# Nanobody mutations against a mycobacterial YCII-related protein

The target is a YCII-related domain-containing protein from Mycobacterium.

Target sequence: MSTSAHQSALGVGHEVLYFVFSELAGQEPDAIFARLDDHLKFLSQLSSDGILVMGGPLETAEGANSGNGIYVVRAESLAAAEQIVARDPLHQSGIRIPRVNRWNRKKDWSTLPGPGERPWSS

Starting nanobody, numbered sequentially along the chain: QVQLQESGGGLVQAGGSLRLSCAGSGRTIDNLLMAWFRQAPGKEREFVSSISSDGRSTVYRDSVKGRFTIARDNAANAVYLQMNSLKPEDTAVYYCAAFDLDDLKAYWGQGTQVTVSS

Computed backbone of the complex, before any changes:
Amino acid sequence: MSTSAHQSALGVGHEVLYFVFSELAGQEPDAIFARLDDHLKFLSQLSSDGILVMGGPLETAEGANSGNGIYVVRAESLAAAEQIVARDPLHQSGIRIPRVNRWNRKKDWSTLPGPGERPWSS
Amino acid sequence: QVQLQESGGGLVQAGGSLRLSCAGSGRTIDNLLMAWFRQAPGKEREFVSSISSDGRSTVYRDSVKGRFTIARDNAANAVYLQMNSLKPEDTAVYYCAAFDLDDLKAYWGQGTQVTVSS
Repeated sequence: MSTSAHQSALGVGHEVLYFVFSELAGQEPDAIFARLDDHLKFLSQLSSDGILVMGGPLETAEGANSGNGIYVVRAESLAAAEQIVARDPLHQSGIRIPRVNRWNRKKDWSTLPGPGERPWSS
Repeated sequence: QVQLQESGGGLVQAGGSLRLSCAGSGRTIDNLLMAWFRQAPGKEREFVSSISSDGRSTVYRDSVKGRFTIARDNAANAVYLQMNSLKPEDTAVYYCAAFDLDDLKAYWGQGTQVTVSS
């Protein structure tokens, strides 16, 4: 419960998640189609297990599919997150290489004033 | 729960053209990433082309660029592959696929045979 390296060092207003940046290993963007069906099944399973928090593909500046993606998972540790992410078919095939980081997500932004918004709200 | 039905395959001589069609039923394809794959005898199924749900982004495997054109007609609930300057190495069963990125699911058609004779 309260004991662990799971808790954010930034306090209770932050939660620990694991951010995955999943980049092509030098292939063209269309390489992802070789495993896309299996990748979607993998993400669907993570979602059903309550592990997957968010994700999606990235675009280039021109609005095209970059072949890269991001997703965020819950895990007990960085090492556990890396084990989960290693099972992604796009990573197992070598089409993409993941970078996994411990992420201290701020849970609530609603108490912060926006630039100039609150004093003149009419 | 979209069903996909390909048509338009057949036998054509090298240098010829064919237009494949993929009709969706059971639901609209409006929000689906649509793609064509192909599989030659003894080979793995391979990607040919894709088109985004809004039609603004298309992708082609290098070997078909400039010869094949993917298009979608959401009003007809269909996707097309115009194949020009066909070569014997284009001989394969062509499959239509739909990827629902919201539901994380893929759907496949039954395939249509394209045979290009030299």

All structures and binding effects here are computed, not measured.

## CDR3 and the target helix

Honestly, the nanobody's L104->V/K105->R mutant looks like a big step backward in predicted binding. In CDR3, L104 rests against target L40, L43 and S44, while K105 only grazes L40. The mutant has no reliable placement. Valine may be too short to cover that greasy helix face, though the arginine could also matter.

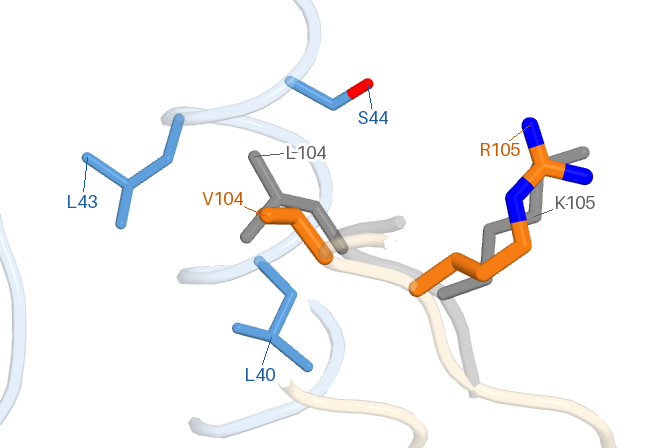
L104->V/K105->R beside target L40, L43 and S44, with old side chains gray, new ones orange and target residues blue. Throughout, dashed lines are the polar contacts of just the one model drawn; the text follows the consensus of the predictions, so the two can differ.

S57->H/L101->I/L104->Q is predicted to strongly disfavor binding. S57 in CDR2 brushes target A64 and N65, and both CDR3 leucines touch target L40. No dependable complex emerges. Reshaping one leucine and making the other polar plausibly spoils their shared hydrophobic contact.

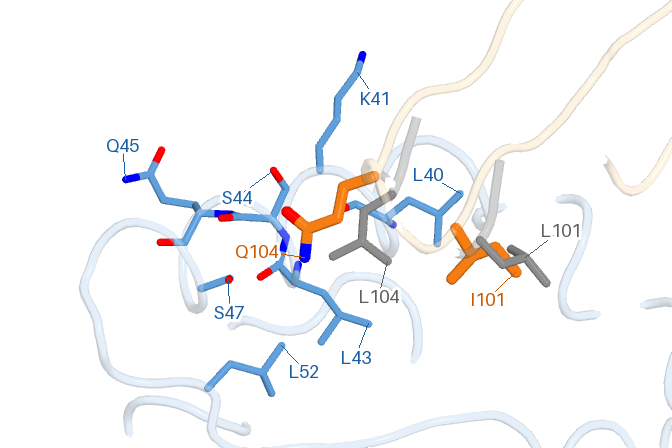
L104->Q/L101->I overlaid on the earlier pose, near target L40, L43 and S44.

## CDR1, CDR2 and the contact with target D37

The modeled complex suggests that I29->L/D30->G/S52->N leaves binding about where it is. These binder positions, two in CDR1 and one in CDR2, make no consistent target contact before or after, which probably explains the tolerance.

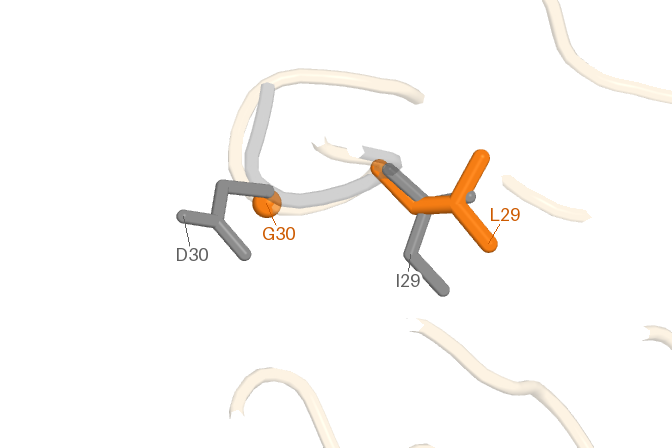
The binder's I29->L/D30->G, with no target residue close enough to draw.

I'd call S52->N/S53->A/A106->S neutral for predicted binding. The two CDR2 positions stay out of contact. In CDR3, A106 leans on target D37, and serine's hydroxyl turns that into a hydrogen bond. Meanwhile, framework W108 loses its own bond to D37, so the trade may simply cancel out. The starting design stays.

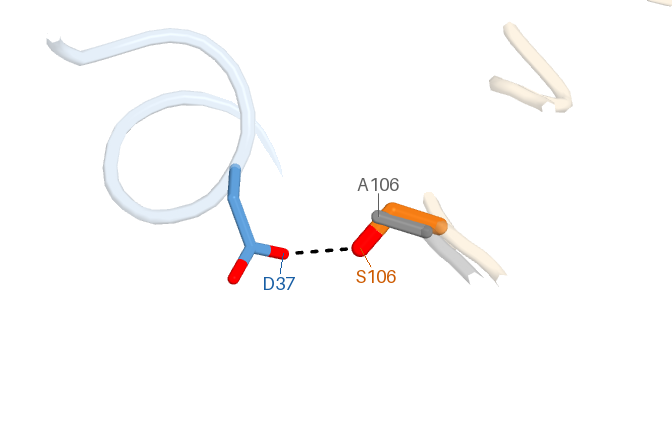
A106->S beside target D37.

Against the starting design, L33->I/V59->Y/A106->S comes out better in the prediction and becomes the best design so far. Binder residue 33 in CDR1 keeps touching target F33, and residue 59 in CDR2 keeps touching target D30. S106 again takes over the D37 hydrogen bond from W108. Since that swap brought no gain in the previous mutant, I suspect the isoleucine's fit or the tyrosine's broader surface, but neither is tested alone.

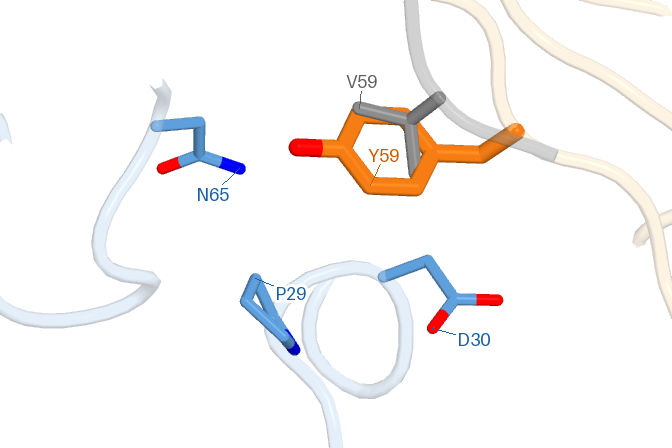
V59->Y near target P29, D30 and N65.

## Around target F33, D30 and L40

The F99->W/K105->D mutant looks like a major setback in predicted binding. F99 in CDR3 lies against target F33, L36, D37 and L40, while K105 just skims L40. The mutant cannot be placed with confidence. Tryptophan may be too bulky here, and the new aspartate brings negative charge toward an already acidic helix.

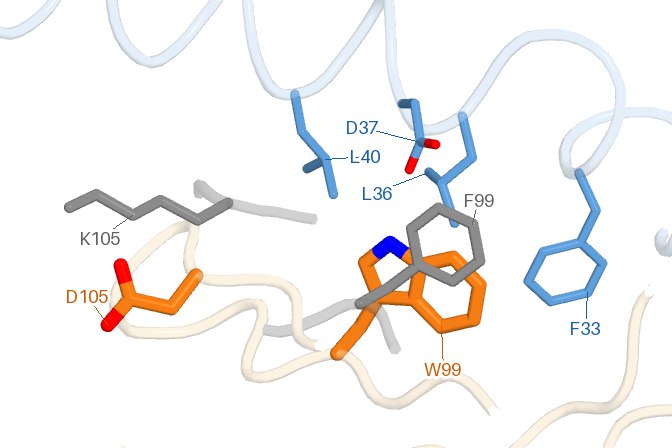
F99->W/K105->D with target F33, L36, D37 and L40.

Y59->D/F99->L heavily disfavors modeled binding. The tyrosine on target D30 becomes a carboxylate, which would likely repel it. Leucine keeps position 99 hydrophobic but gives up the flat ring beside target F33. Either could explain why no clear binding mode remains.

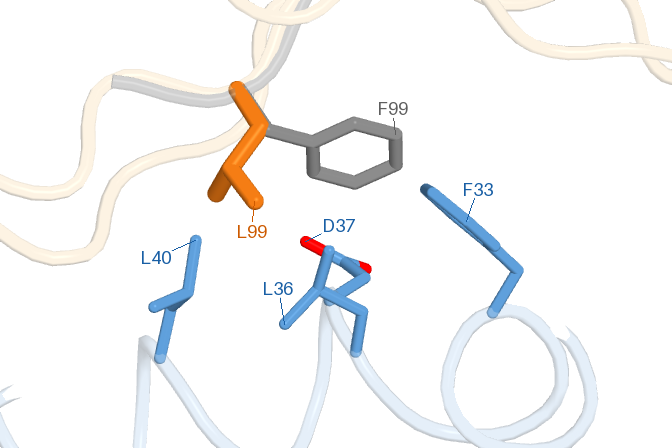
F99->L overlaid on the earlier pose, with target F33, L36, D37 and L40.

The model suggests that Y59->R/F99->G loosens binding sharply relative to the best design so far. The nanobody adopts a different pose, with residue 59 leaving target D30 to touch E28 and P29 and form a salt bridge with E28. G99 retains only a faint contact with target F33. My reading is that the new charge pair cannot make up for the missing phenylalanine.

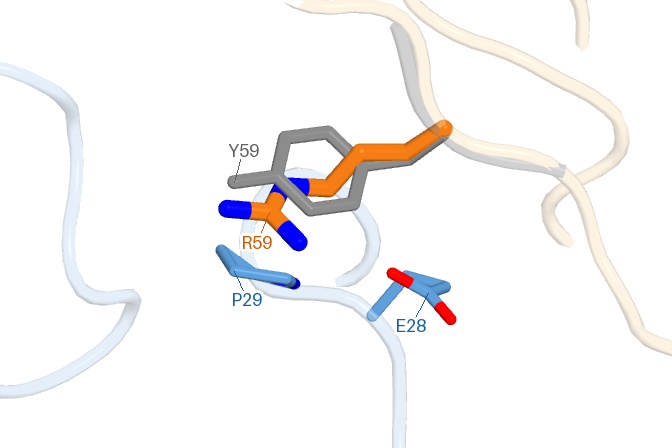
Y59->R with target E28 and P29, the old binder overlaid on the new pose.

I'd call S50->E/L104->I a heavy loser for predicted binding. S50 in CDR2 sits against target F33, and L104 now meets target L43 and S44. The mutant's placement is uncertain. Glutamate would push a longer, charged side chain against an aromatic ring, while isoleucine branches closer to the backbone than leucine and may fit the helix poorly.

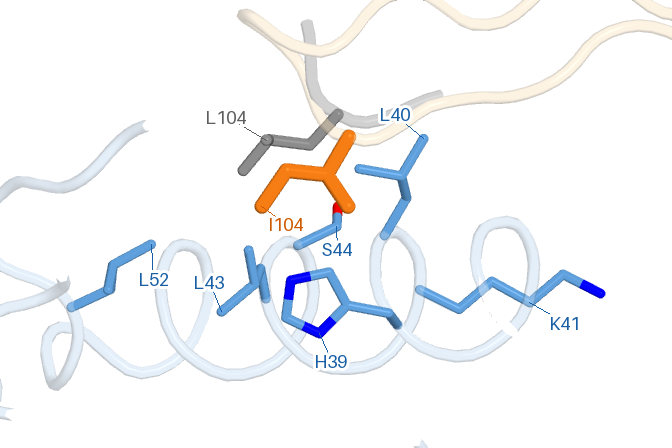
L104->I overlaid on the earlier pose, near target L40, L43 and S44.

Compared with the best design so far, Y59->V/L104->F/S106->N is computed to be far worse. The original residues engage target D30, L43 and S44, and D37, respectively, and the mutant has no trustworthy pose. Valine at 59 is compatible with the starting complex, so I lean toward crowding by the larger side chains at 104 or 106.

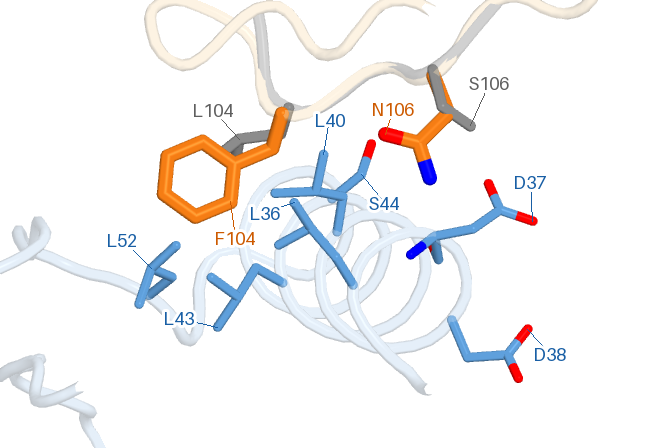
L104->F/S106->N overlaid on the earlier pose, near target D37, L40, L43 and S44.

Honestly, the S50->P/F99->V mutant looks like a long step backward in the model. Both original residues touch target F33, and no convincing complex survives their replacement. Valine offers much less surface than phenylalanine, and proline may distort the strand leading into CDR2.

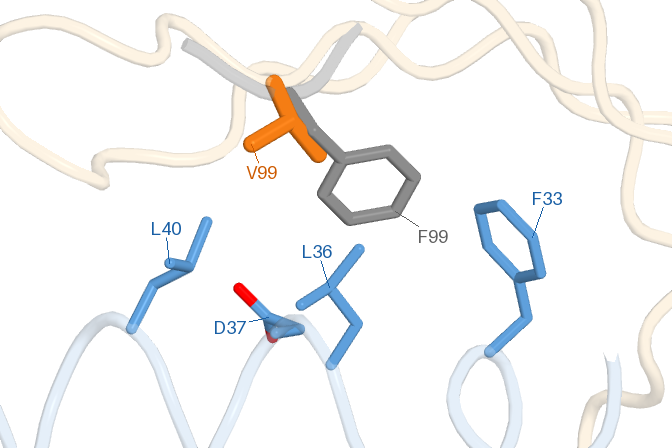
F99->V overlaid on the earlier pose, with target F33, L36, D37 and L40.

Y59->N/L104->T is expected to work strongly against binding. It puts smaller, polar residues at the contacts with target D30 and with target L43 and S44, and the pose becomes unreliable. Losing nonpolar surface at two separate parts of the interface is a plausible cause.

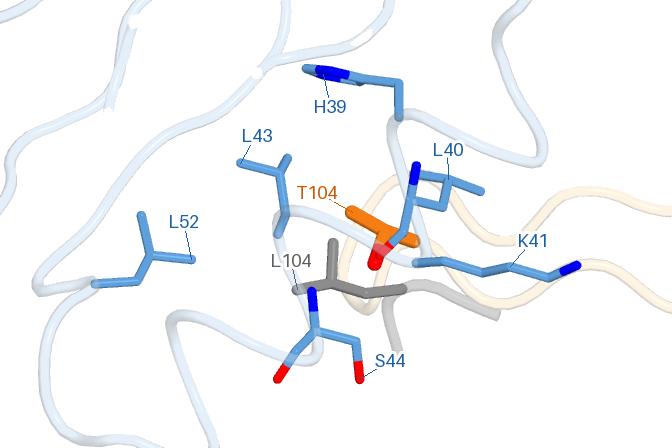
L104->T overlaid on the earlier pose, near target L40, L43 and S44.

The modeling suggests that Y59->E/S106->D greatly weakens binding, leaving no well-defined complex. Y59 lies on target D30, and S106 hydrogen-bonds to target D37. Each replacement would face an aspartate with another negative charge, so repulsion is the natural inference.

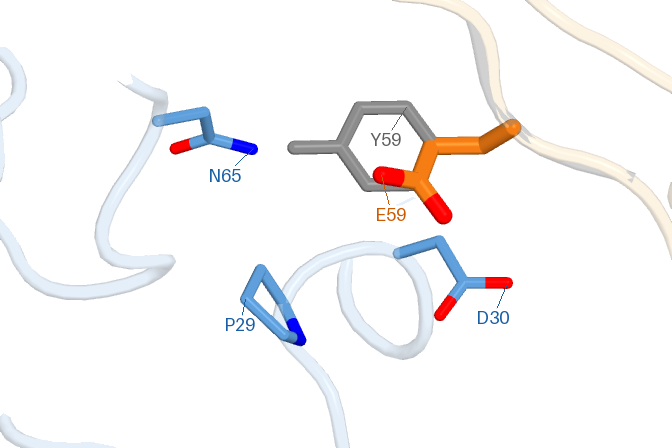
Y59->E overlaid on the earlier pose, with target P29, D30 and N65.

I'd count S50->T/Y59->R as a large loss in predicted binding. S50 and Y59 touch target F33 and D30, respectively, but the mutant settles nowhere convincingly. Threonine's extra methyl may crowd F33. Arginine might seem a good partner for target D30, yet neither mutant carrying it does well, although both have a second mutation.

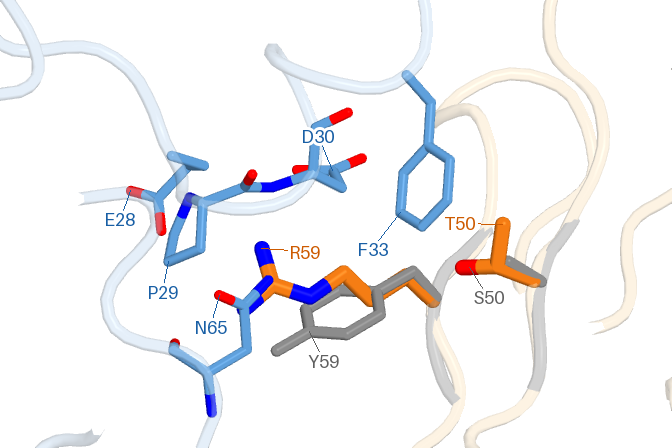
Y59->R/S50->T overlaid on the earlier pose, near target E28, D30 and F33.

## The target's 62–65 loop and its helix face

The binder's D30->S/S57->F scores better in the model and takes over as the best design so far. Position 30 in CDR1 remains out of contact. S57 has no stable contact in the preceding design, whereas phenylalanine reaches target E62, G63 and A64. The small glycine and alanine probably let a ring lie close to the backbone. That makes F57 the likelier contributor, though it is not isolated.

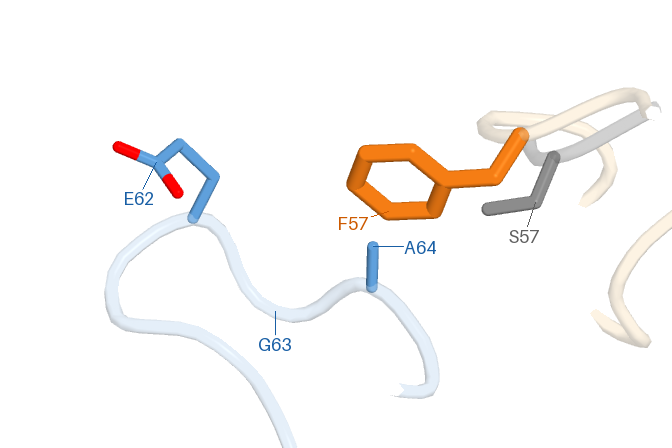
S57->F with target E62, G63 and A64.

The F99->W/S106->K mutant looks much worse for predicted binding. It alters both the ring contact with target F33, L36, D37 and L40 and the hydrogen bond to D37, and yields no credible pose. Lysine complements an aspartate in charge but may be too long here, and tryptophan is again a suspect.

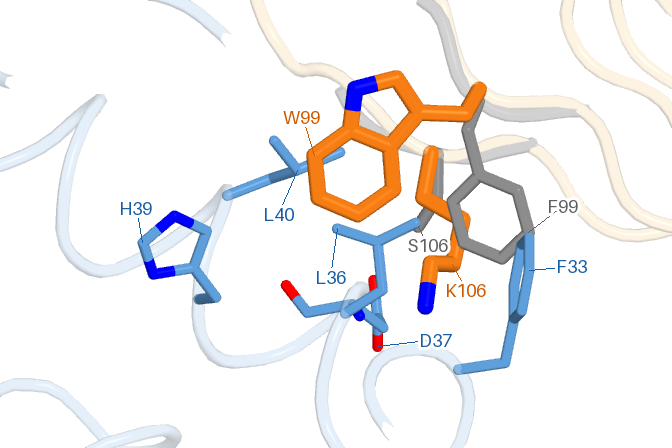
F99->W/S106->K overlaid on the earlier pose, near target F33, L36, D37 and L40.

F57->D/F99->W/L104->Q strongly disfavors binding in the calculation, with the nanobody's position left unresolved. Three hydrophobic contacts change together: F57 on the target loop, F99 by target F33, and L104 on target L43 and S44. Aspartate may also repel target E62, but I can't apportion the damage.

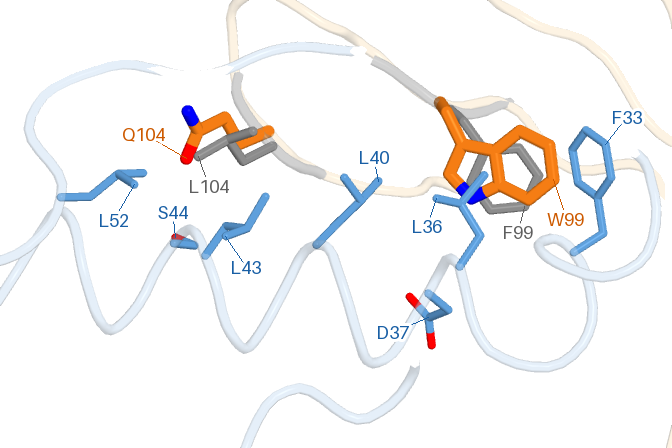
F99->W/L104->Q overlaid on the earlier pose, near target F33, L40, L43 and S44.

## CDR1 and the length of CDR3

The modeled complex suggests that N31->T/D103->N tightens binding, making it the best design so far. Neither position, in CDR1 and CDR3 respectively, holds a target contact before or after, so contacts don't explain the gain. Removing a negative charge could help against this acidic surface, but that is a guess.

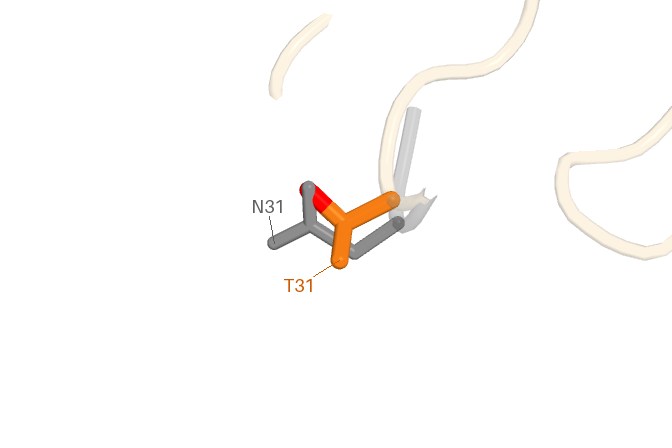
N31->T, with no target residue near enough to show.

I'd call F99->S/L101->I a big loser for predicted binding. F99 spans target F33, L36, D37 and L40, while L101 bridges target L40 and P57. The mutant has no dependable pose. Serine probably leaves that hydrophobic patch uncovered, and isoleucine may not reproduce leucine's fit.

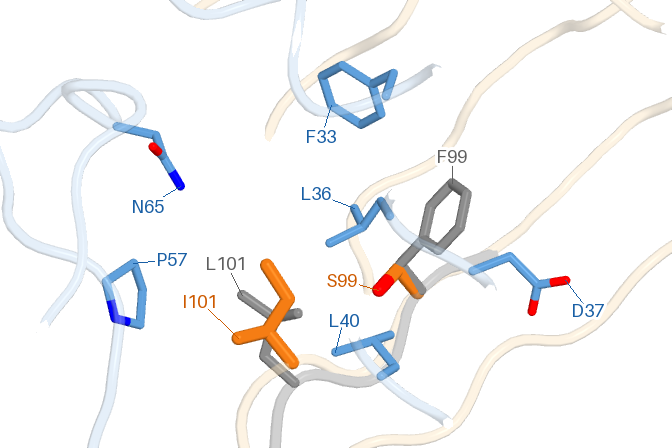
F99->S/L101->I overlaid on the earlier pose, near target F33, L36, L40 and P57.

## What this target wants from a binder

The best design overall carries D30->S/N31->T/L33->I/S57->F/V59->Y/D103->N/A106->S. It is predicted to bind far better than the start, with a confidently modeled interface.

Final nanobody: QVQLQESGGGLVQAGGSLRLSCAGSGRTISTLIMAWFRQAPGKEREFVSSISSDGRFTYYRDSVKGRFTIARDNAANAVYLQMNSLKPEDTAVYYCAAFDLDNLKSYWGQGTQVTVSS

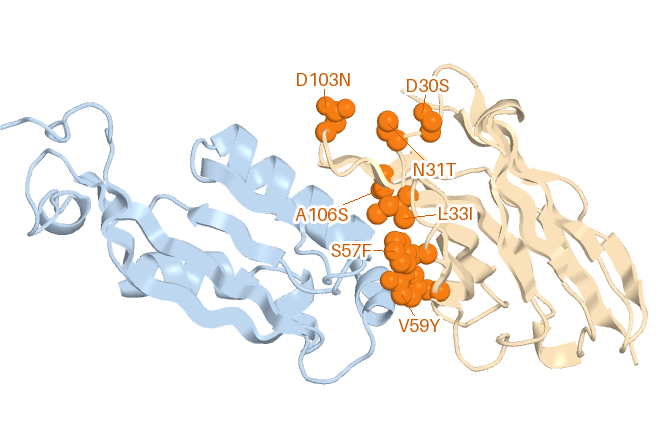
The final complex, with the target pale blue, the binder pale orange and side chains that differ from the start as orange spheres.

The predictions favor a hydrophobic core of closely fitted side chains. Binder I33, framework F37 and F47, the small S50 and F99 surround target F33. F99 continues along the helix to target L40, L101 bridges target L40 and P57, and L104 covers target L43 and S44. Keep phenylalanine at 99 and leucine at 101 and 104. Every mutant altering them fares far worse, even with similar side chains, although each carries other mutations too.

Around that core, the predictions favor aromatics in CDR2. In the final model, F57 lies on target G63 and A64, and Y59 touches target D30 while hydrogen-bonding to the backbone of target N65. Position 106 suits a small residue, with serine supplying a hydrogen bond to target D37.

On this evidence, avoid replacing S50, enlarging residue 106 beyond serine, or placing acids opposite target D30, D37 and E62. Positive charges at 59 and 106 show no predicted benefit in the combinations tried. Noncontacting positions such as binder 29–31, 52, 53 and 103 look like the safest places to vary.